Designing a nanobody against a Neisseriales transcriptional repressor

Our target was a transcriptional repressor from Neisseriales, or possibly one domain of it.

Target sequence: MQTLDNLLTYCQNNNIQLTEQQTLLLDIILQSAHPISATELLDALKIHNPKANRMTIHRGLERLTEQSLIHKIQFNNTYSICQHISNHNCQMLVCIKCNNQTEIHSHNLCHSLNRLHQDYQFTVTSPIEITGICNQCNSKQ

Starting nanobody: EVQLVESGGGVVQPGGSLRLSCVASRISISKSIMAWYRQTPGNQRDWLATIISSGYTRYADSVKGRFTVSRDNAKNTVYLQMNSLRPEDTALYYCRDYRPDYWGQGTLVTVSS

Co-folded model of the target and the binder:
Amino acid sequence: MQTLDNLLTYCQNNNIQLTEQQTLLLDIILQSAHPISATELLDALKIHNPKANRMTIHRGLERLTEQSLIHKIQFNNTYSICQHISNHNCQMLVCIKCNNQTEIHSHNLCHSLNRLHQDYQFTVTSPIEITGICNQCNSKQ
Amino acid sequence: EVQLVESGGGVVQPGGSLRLSCVASRISISKSIMAWYRQTPGNQRDWLATIISSGYTRYADSVKGRFTVSRDNAKNTVYLQMNSLRPEDTALYYCRDYRPDYWGQGTLVTVSS
């Protein structure tokens, strides 16, 4: 499980300078039980900084995503913590029923993605998002 | 040279309390992200708590409810109030400034069983 200490240590080791508001935003995403939207993040951030606005959130989310500290989930425009911040070939499993996200390291999938550079001269720069239905939601059918 | 100096360690009985201090010199902690760690021999340093400049805090589950981190910017000092101490809290306690990455020398806390 990712922790705030690990994320801050990573930032220090990689000369990533986060503002106090970006640090708060990062921790709010970390503490969320589910991937969280920009609107929900703004509401939560305003508890600690009443002057926060959508521009602040947009800039902060862009910065955190660029630094691979969080993942943007395209399916529903939500954000989650990167559990493996040094591995861009990971896969994200996103349940379309409950919106839960799981970051995985399938050895076979990682190998296939790594071959894209050799086979197609294409560099993968972010985790692959895979949408489907989780076992828990399948059991409820 | 930048220094973080911990103090307030000592010997205490189970159930007792201690307050640790971390005084910074040659830097202002008013904009720093500060943390407390502890270490037992042969083990990694364990993160305990983080406090950012605004006073926002986070705690490790093992100390939540018993330990409180705070800061006094006028004294350039971060505190760790340790209540309901247990024998497993016996360790060398360090403070840290994440940016720039500085560590103190540690202060020893012994909780006798």
């Amino acid at each position: 499980m990712q922790t705030l200490d690990n994320l801050l240590t990573y930032c220090q080791n990689n000369n990533i300078q986060l503002t106090e508001q970006q640090t708060l935003l990062l921790d709010i995403i970390l503490q969320s039980a589910h991937p969280i939207s920009a609107t929900e993040l703004l509401d939560a951030l305003k508890i600690h900084n009443p002057k926060a606005n959508r521009m602040t959130i947009h800039r902060g989310l862009e910065r955190l995503t660029e630094q691979s500290l969080i993942h943007k989930i395209q399916f529903n425009n939500t954000y989650s913590i990167c559990q493996h911040i040094s591995n861009h070939n990971c896969q994200m499993l996103v349940c379309i029923k409950c919106n839960n996200q799981t970051e995985i390291h399938s050895h076979n999938l990682c190998h296939s993605l790594n071959r894209l550079h050799q086979d197609y001269q294409f560099t993968v720069t972010s985790p692959i998002e895979i949408t489907g239905i989780c076992n828990q939601c399948n059991s409820k059918q | 040279e930048v220094q973080l100096v911990e103090s307030g360690g000592g010997v205490v009985q189970p159930g007792g309390s201690l307050r640790l201090s971390c005084v910074a010199s040659r830097i202002s902690i008013s904009k720093s992200i500060m943390a407390w760690y502890r270490q037992t021999p042969g083990n990694q340093r364990d993160w305990l708590a983080t406090i950012i400049s605004s006073g926002y805090t986070r705690y490790a589950d093992s100390v939540k409810g018993r330990f409180t981190v705070s800061r006094d910017n006028a004294k350039n000092t971060v505190y760790l109030q340790m209540n309901s101490l247990r024998p497993e809290d016996t360790a060398l306690y360090y403070c840290r400034d994440y940016r720039p990455d500085y560590w103190g020398q540690g202060t020893l806390v012994t909780v006798s069983s």

The site lay on the target's helices, where Leu4, Leu8, Leu24 and Ile28 mixed with the polar Asp5, Gln12, Glu20, Thr23, Asp27, Gln31 and His48. Residues were numbered sequentially along each chain, without an antibody numbering scheme. All structures and binding outcomes here were computed, and none was measured.

Every change was made in the nanobody, and each mutant was compared with the best design up to that point, which I'll call the parent sequence. We began with a nanobody that could not be placed reliably on the target.

1. With p.Tyr98Lys, in CDR3, the modelled interface deteriorated. An aromatic ring had given way to a flexible, positive side chain, but neither version had a trustworthy pose, so contacts could not tell us why.

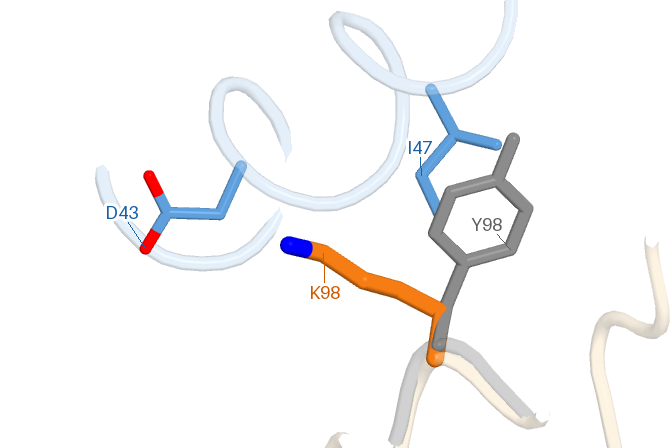
The p.Tyr98Lys change near target Asp43 and Ile47, with the old side chain gray, the new one orange and target residues blue. Dashes in these pictures mark polar contacts in a single prediction; the description keeps to bonds found in a majority of the models.

2. The mutant p.Ser53Asn/p.Tyr98Lys/p.Arg99Gly, spanning CDR2 and CDR3, was predicted to bind more weakly. Its placement also remained uncertain, leaving the decline unexplained, and we kept the starting sequence.

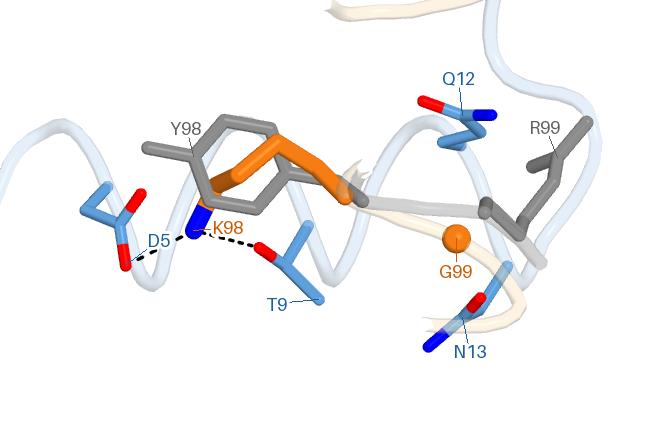
The p.Tyr98Lys and p.Arg99Gly changes with target Asp5, Thr9, Gln12 and Asn13.

3. Next, p.Tyr56Phe/p.Tyr98Phe was expected to reduce affinity. It removed a hydroxyl from both CDR2 and CDR3, although without a dependable pose we could not point to any lost hydrogen bond.

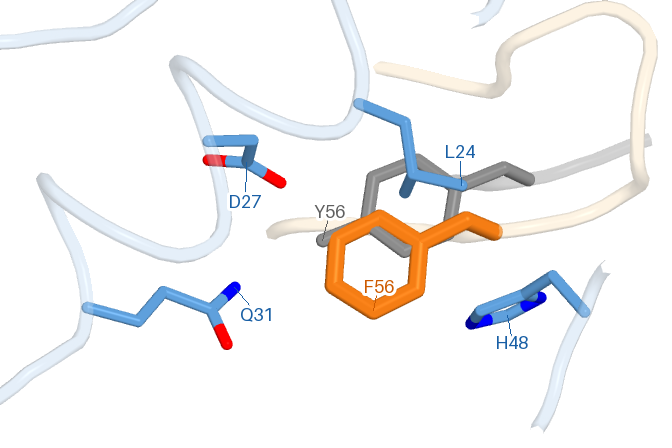
The p.Tyr56Phe change with target Leu24, Asp27, Gln31 and His48.

4. With p.Gly55Thr/p.Arg58Ala, both in CDR2, the modelled interface improved greatly, and this became the parent sequence. We now had a credible pose. The nanobody's Thr55 hydrogen-bonded to target His48, including through the backbone, while the small Ala58 just grazed target Leu4 and Asp27. Adding a polar anchor and removing a bulky side chain could each have helped; this mutant did not separate them.

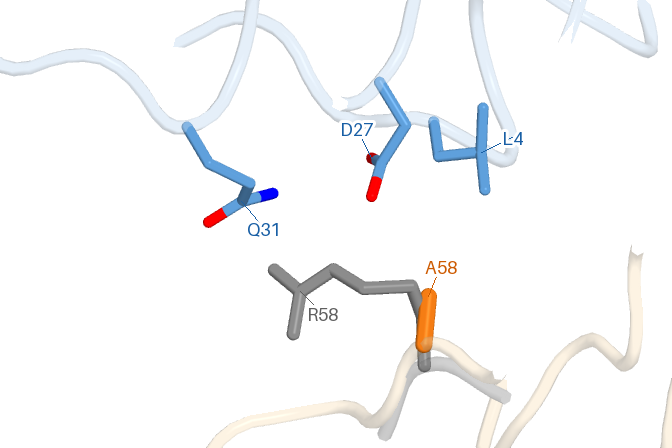
The p.Arg58Ala change with target Leu4, Asp27 and Gln31.

5. The pair p.Thr55Asp/p.Tyr98Phe was predicted to bind much more weakly. Asp55 lost threonine's hydrogen bonds to target His48. Phe98 still lay against target Leu8 but lacked the hydroxyl that had bonded to target Asp5. The pose shifted, and the salt bridge from binder Arg96 to Asp5 went too, as did packing by binder Ser53 and Tyr56. Polar anchors in both loops had gone together, so either change might have been responsible.

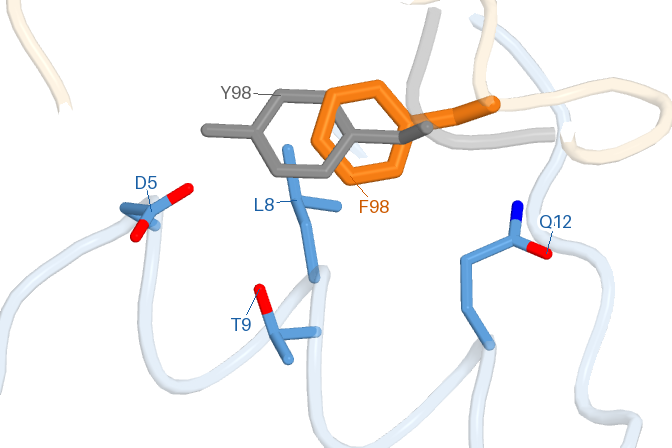
The p.Tyr98Phe change with target Asp5, Leu8, Thr9 and Gln12.

6. On its own, p.Ser53Gly made the modelled interface deteriorate sharply. Serine had rested against target Glu20, which glycine scarcely reached. Its CDR2 neighbours suffered as well: Ile52 lost its packing with target Leu4, Thr55 a hydrogen bond to His48, and Tyr56 its packing with Ile28. I would infer that serine helped hold the loop's shape.

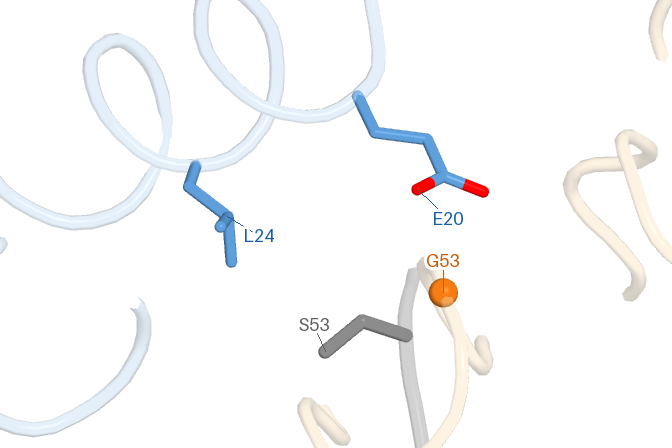
The p.Ser53Gly change with target Glu20 and Leu24.

7. At the same position, p.Ser53Lys was expected to reduce affinity greatly. Lysine beside target Glu20 sounds attractive, but it only packed there and formed no salt bridge. Binder Ile52 again lost contact with target Leu4, and Thr55 a bond to His48. Both a smaller and a larger residue had now disturbed the same neighbours, suggesting that loop geometry mattered more here than charge.

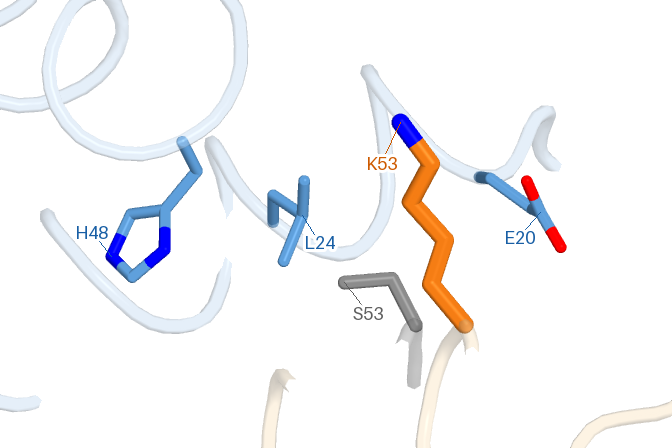
The p.Ser53Lys change with target Glu20, Leu24 and His48.

8. One residue along, p.Ser54Glu left predicted affinity essentially unchanged. Neither side chain made lasting contact with the target, which probably explains why the added charge was tolerated. The parent sequence kept its serine.

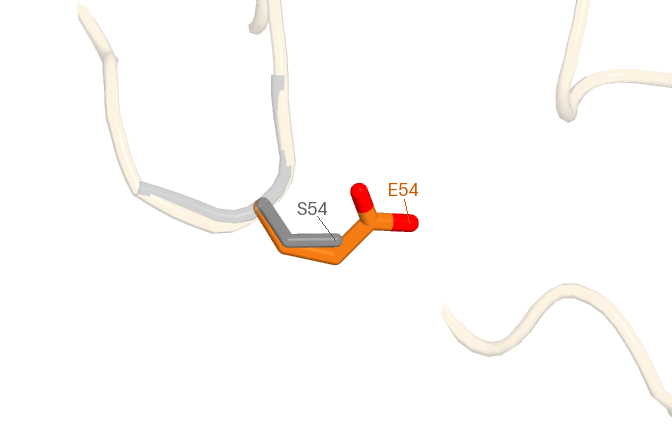
The p.Ser54Glu change, with no target residue near enough to draw.

9. For p.Thr55Gln/p.Arg96Trp, the modelled interface deteriorated severely, and the pose became unreliable. Thr55 had bonded to target His48, while Arg96 in CDR3 had formed a salt bridge with target Asp5 and a hydrogen bond with Thr9. Tryptophan could not supply that charge, and glutamine may have been too long to stand in for threonine.

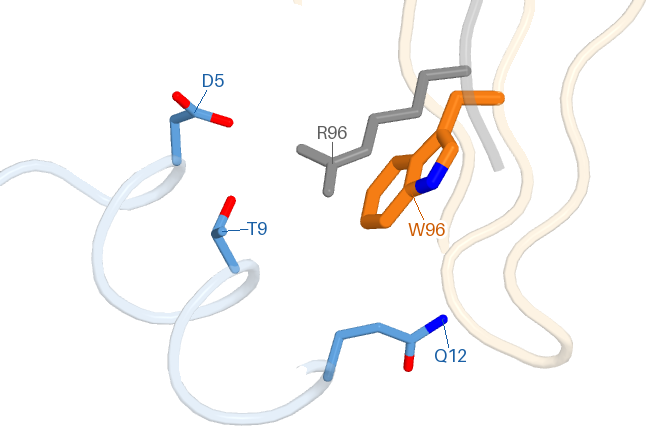
The p.Arg96Trp change with target Asp5, Thr9 and Gln12.

10. The combination p.Thr50His/p.Arg96Lys/p.Arg99Phe was predicted to bind more tightly and became the parent sequence. In CDR2, His50 retained threonine's packing with target Leu4 and also reached Asp27, making a hydrogen bond. Lys96 preserved the salt bridge to target Asp5 but not the bond to Thr9. Phe99 settled against target Leu8 and Gln12, whereas arginine had touched Gln17 and bonded to the Leu18 backbone.

The pose moved, bringing binder Ile52 against target Asp27, Ala58 against Gln31 and Tyr98 against Leu4. In exchange, binder Ile33 lost its packing with target Thr23, and Tyr37 its contacts with Asp5. The gain belonged to the three changes together.

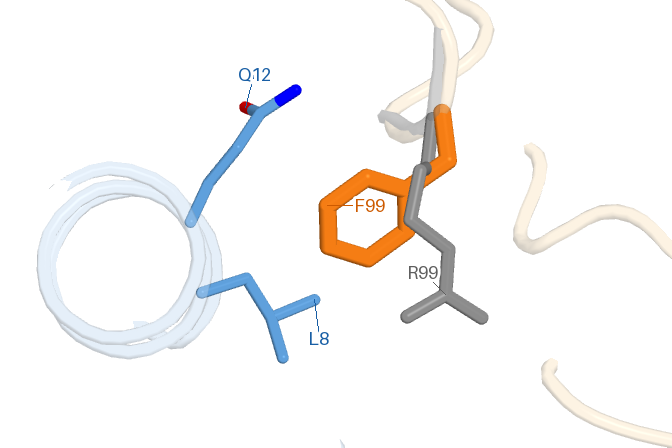
The p.Arg99Phe change with target Leu8 and Gln12.

11. We then had p.Ile33Leu/p.Tyr56Asn/p.Tyr59His, which was expected to reduce affinity drastically. No convincing pose remained. Ile33 in CDR1 had only brushed the target, and Tyr59 had made no steady contact. Tyr56, however, had spread across target Leu24, Asp27, Ile28 and His48 and hydrogen-bonded to Asp27. Replacing that broad ring with asparagine was the likeliest cause, though it was not isolated.

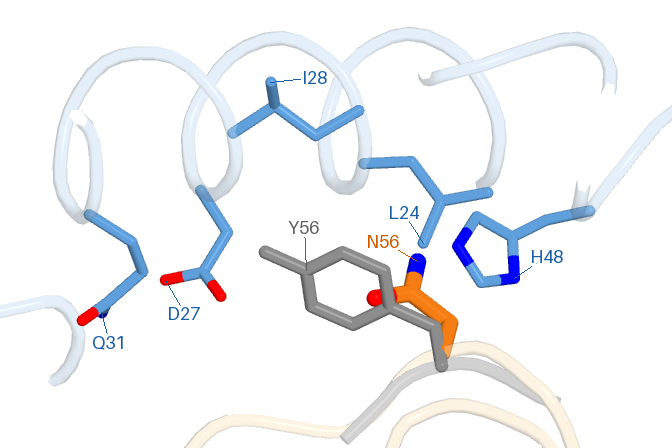
The p.Tyr56Asn change with target Leu24, Asp27, Ile28, Gln31 and His48.

12. Under p.His50Val/p.Thr55Val, the modelled interface deteriorated markedly. Valine has no polar side-chain group, and the hydrogen bonds from His50 to target Asp27 and from Thr55 to target His48 both disappeared, leaving glancing contacts. The nanobody shifted, gaining contacts with target Thr23 and Asp5 but losing packing at Asp27, Ile28 and Gln31. Notice that valine is nearly threonine's shape, which hints that the hydroxyl mattered at position 55.

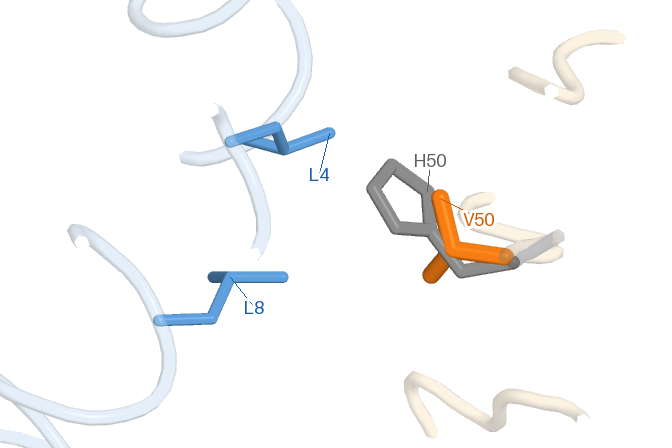
The p.His50Val change with target Leu4 and Leu8.

13. The mutant p.Ile52Leu/p.Tyr56Lys/p.Phe99Leu was predicted to bind far more weakly. It could no longer be positioned with confidence. Ile52 had fitted against target Thr23, Leu24 and Asp27, next to the surface covered by Tyr56, and Phe99 had met target Leu8 and Gln12. Altering both CDR2 packing residues plausibly broke up the centre of the interface, but we could not apportion the loss.

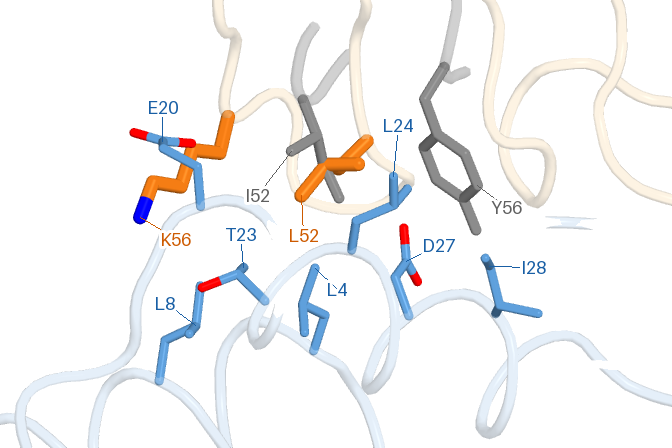
The p.Ile52Leu and p.Tyr56Lys changes with target residues including Leu4, Thr23, Leu24, Asp27 and Ile28.

14. Restoring the original residue with p.Phe99Arg was expected to enhance affinity, and this became the parent sequence. Arginine gave up phenylalanine's packing with target Leu8 and Gln12, keeping only a light touch on Gln12, while binder Ile52 regained target Leu4. Those contacts explained the gain only partly. The result did suggest that mutant 10 had owed its advantage to His50, Lys96 or both.

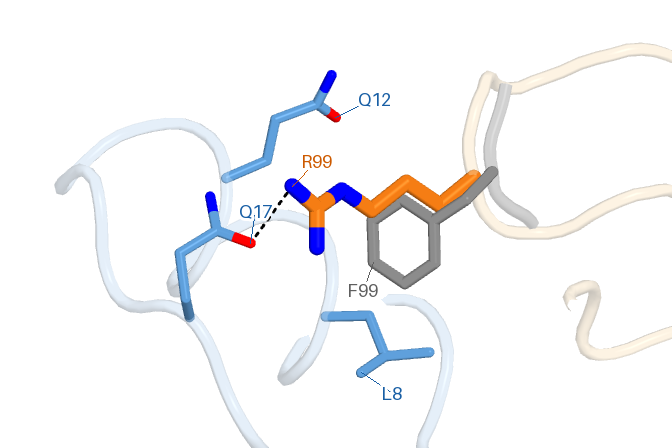
The p.Phe99Arg change with target Leu8, Gln12 and Gln17.

15. Another reversion, p.Ala58Arg, made the modelled interface deteriorate steeply. Like alanine, arginine lay against target Gln31, and it even added a salt bridge to Asp27. But the pose shifted: binder His50 lost its bond and packing with Asp27, and Lys96 its salt bridge to target Asp5, despite other new contacts there. Arginine apparently competed with His50 for the same aspartate. This single change supported keeping position 58 small.

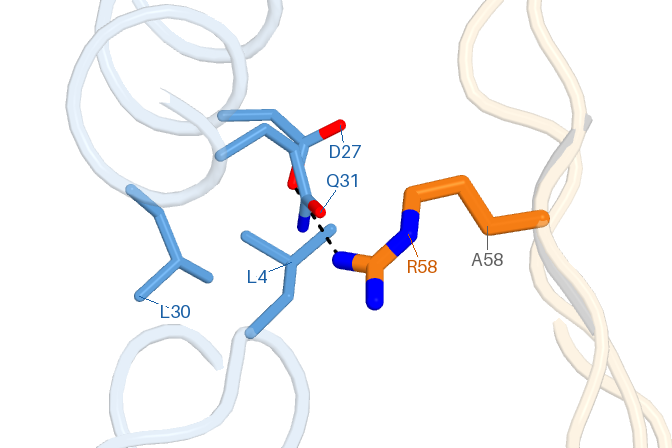
The p.Ala58Arg change with target Leu4, Asp27, Leu30 and Gln31.

16. Three conservative changes, p.Thr55Ser/p.Lys96Arg/p.Tyr98Phe, were together predicted to weaken binding. Arg96 maintained the salt bridge to target Asp5. Ser55, despite its hydroxyl, lost the bonds to target His48, so threonine's methyl branch may have helped orient the residue. Phe98 kept target Leu4 and Leu8 but no longer met Asp5, and binder Ile52 slipped off Leu4.

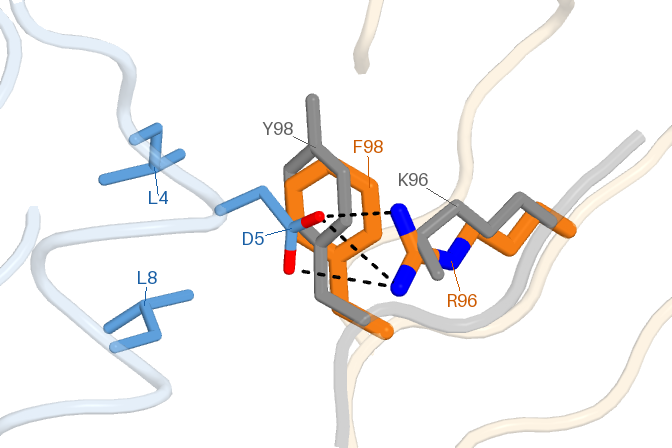
The p.Tyr98Phe and p.Lys96Arg changes with target Leu4, Asp5 and Leu8.

17. The single change p.Tyr56Arg was expected to reduce affinity profoundly. It left no reliable pose. Arginine could in principle pair with target Asp27, but presumably could not replace the ring lying across target Leu24, Ile28 and His48. This isolated position 56 and agreed with the earlier asparagine and lysine mutants.

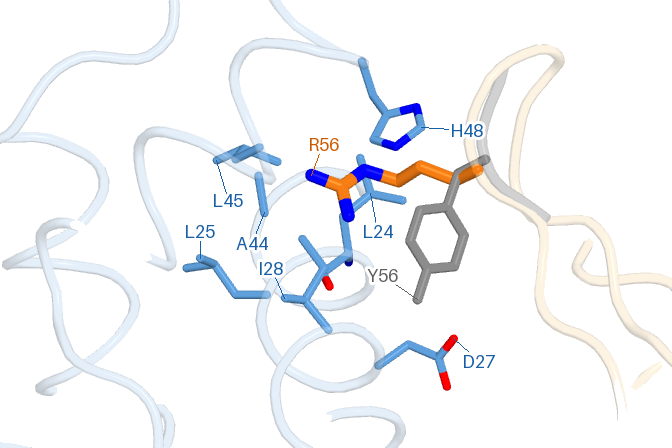
The p.Tyr56Arg change with target residues including Leu24, Asp27, Ile28 and His48.

18. With p.Ser53Asp/p.Thr55Asp/p.Tyr98Leu, the modelled interface deteriorated. Where Ser53 had only skimmed target Glu20, aspartate pressed a like charge against it, and Asp55 lost the hold on target His48. Leu98 preserved tyrosine's packing with target Leu4, Asp5 and Leu8. Binder His50 and Ile52 also lost some packing, so the trouble probably lay mainly in CDR2.

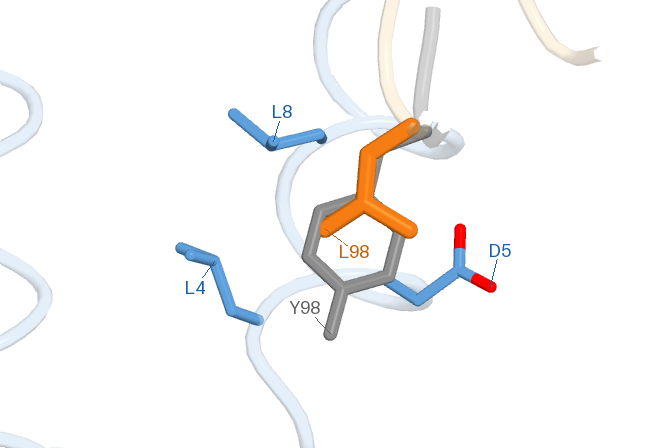
The p.Tyr98Leu change with target Leu4, Asp5 and Leu8.

The best design overall was mutant 14, which differed from the start by p.Thr50His/p.Gly55Thr/p.Arg58Ala/p.Arg96Lys. It had a confidently modelled interface and was predicted to bind far more tightly than the starting nanobody.

Final sequence: EVQLVESGGGVVQPGGSLRLSCVASRISISKSIMAWYRQTPGNQRDWLAHIISSTYTAYADSVKGRFTVSRDNAKNTVYLQMNSLRPEDTALYYCKDYRPDYWGQGTLVTVSS

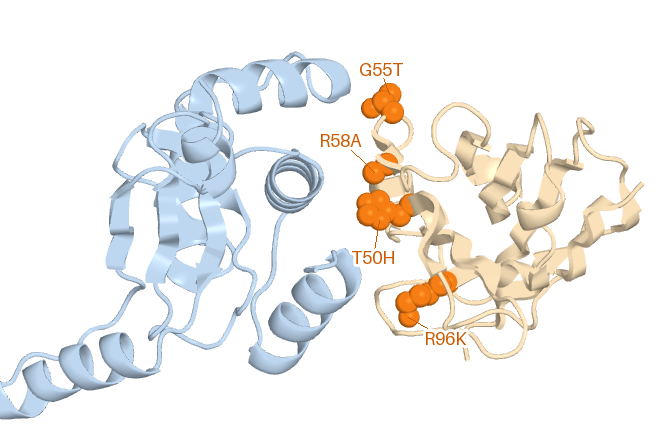
The final complex, with the target pale blue, the nanobody pale orange and side chains that differ from the start as orange spheres.

So what did this target want from a binder? The predictions favored an interface carried mainly by CDR2. Tyr56 supplied an aromatic ring over target Leu24 and Ile28 and a hydrogen bond to Asp27, and Ile52 added hydrophobic packing from target Leu4 to Asp27. Beside them, His50 bonded to target Asp27 and Thr55 to His48. Threonine's combination of hydroxyl and branch looked best suited, although position 55 was never changed alone. In CDR3, the models favored a positive charge at 96 for target Asp5, tyrosine at 98 against target Leu4 and Leu8, and arginine over phenylalanine at 99.

Around these contacts, the predictions favored serine at binder position 53 and a small residue at 58, while 54 tolerated glutamate. They argued against giving up the tyrosine at 56, stripping polar groups from 50 and 55, or adding long positive side chains at 53, 56 or 58 simply because the target offered an acid nearby.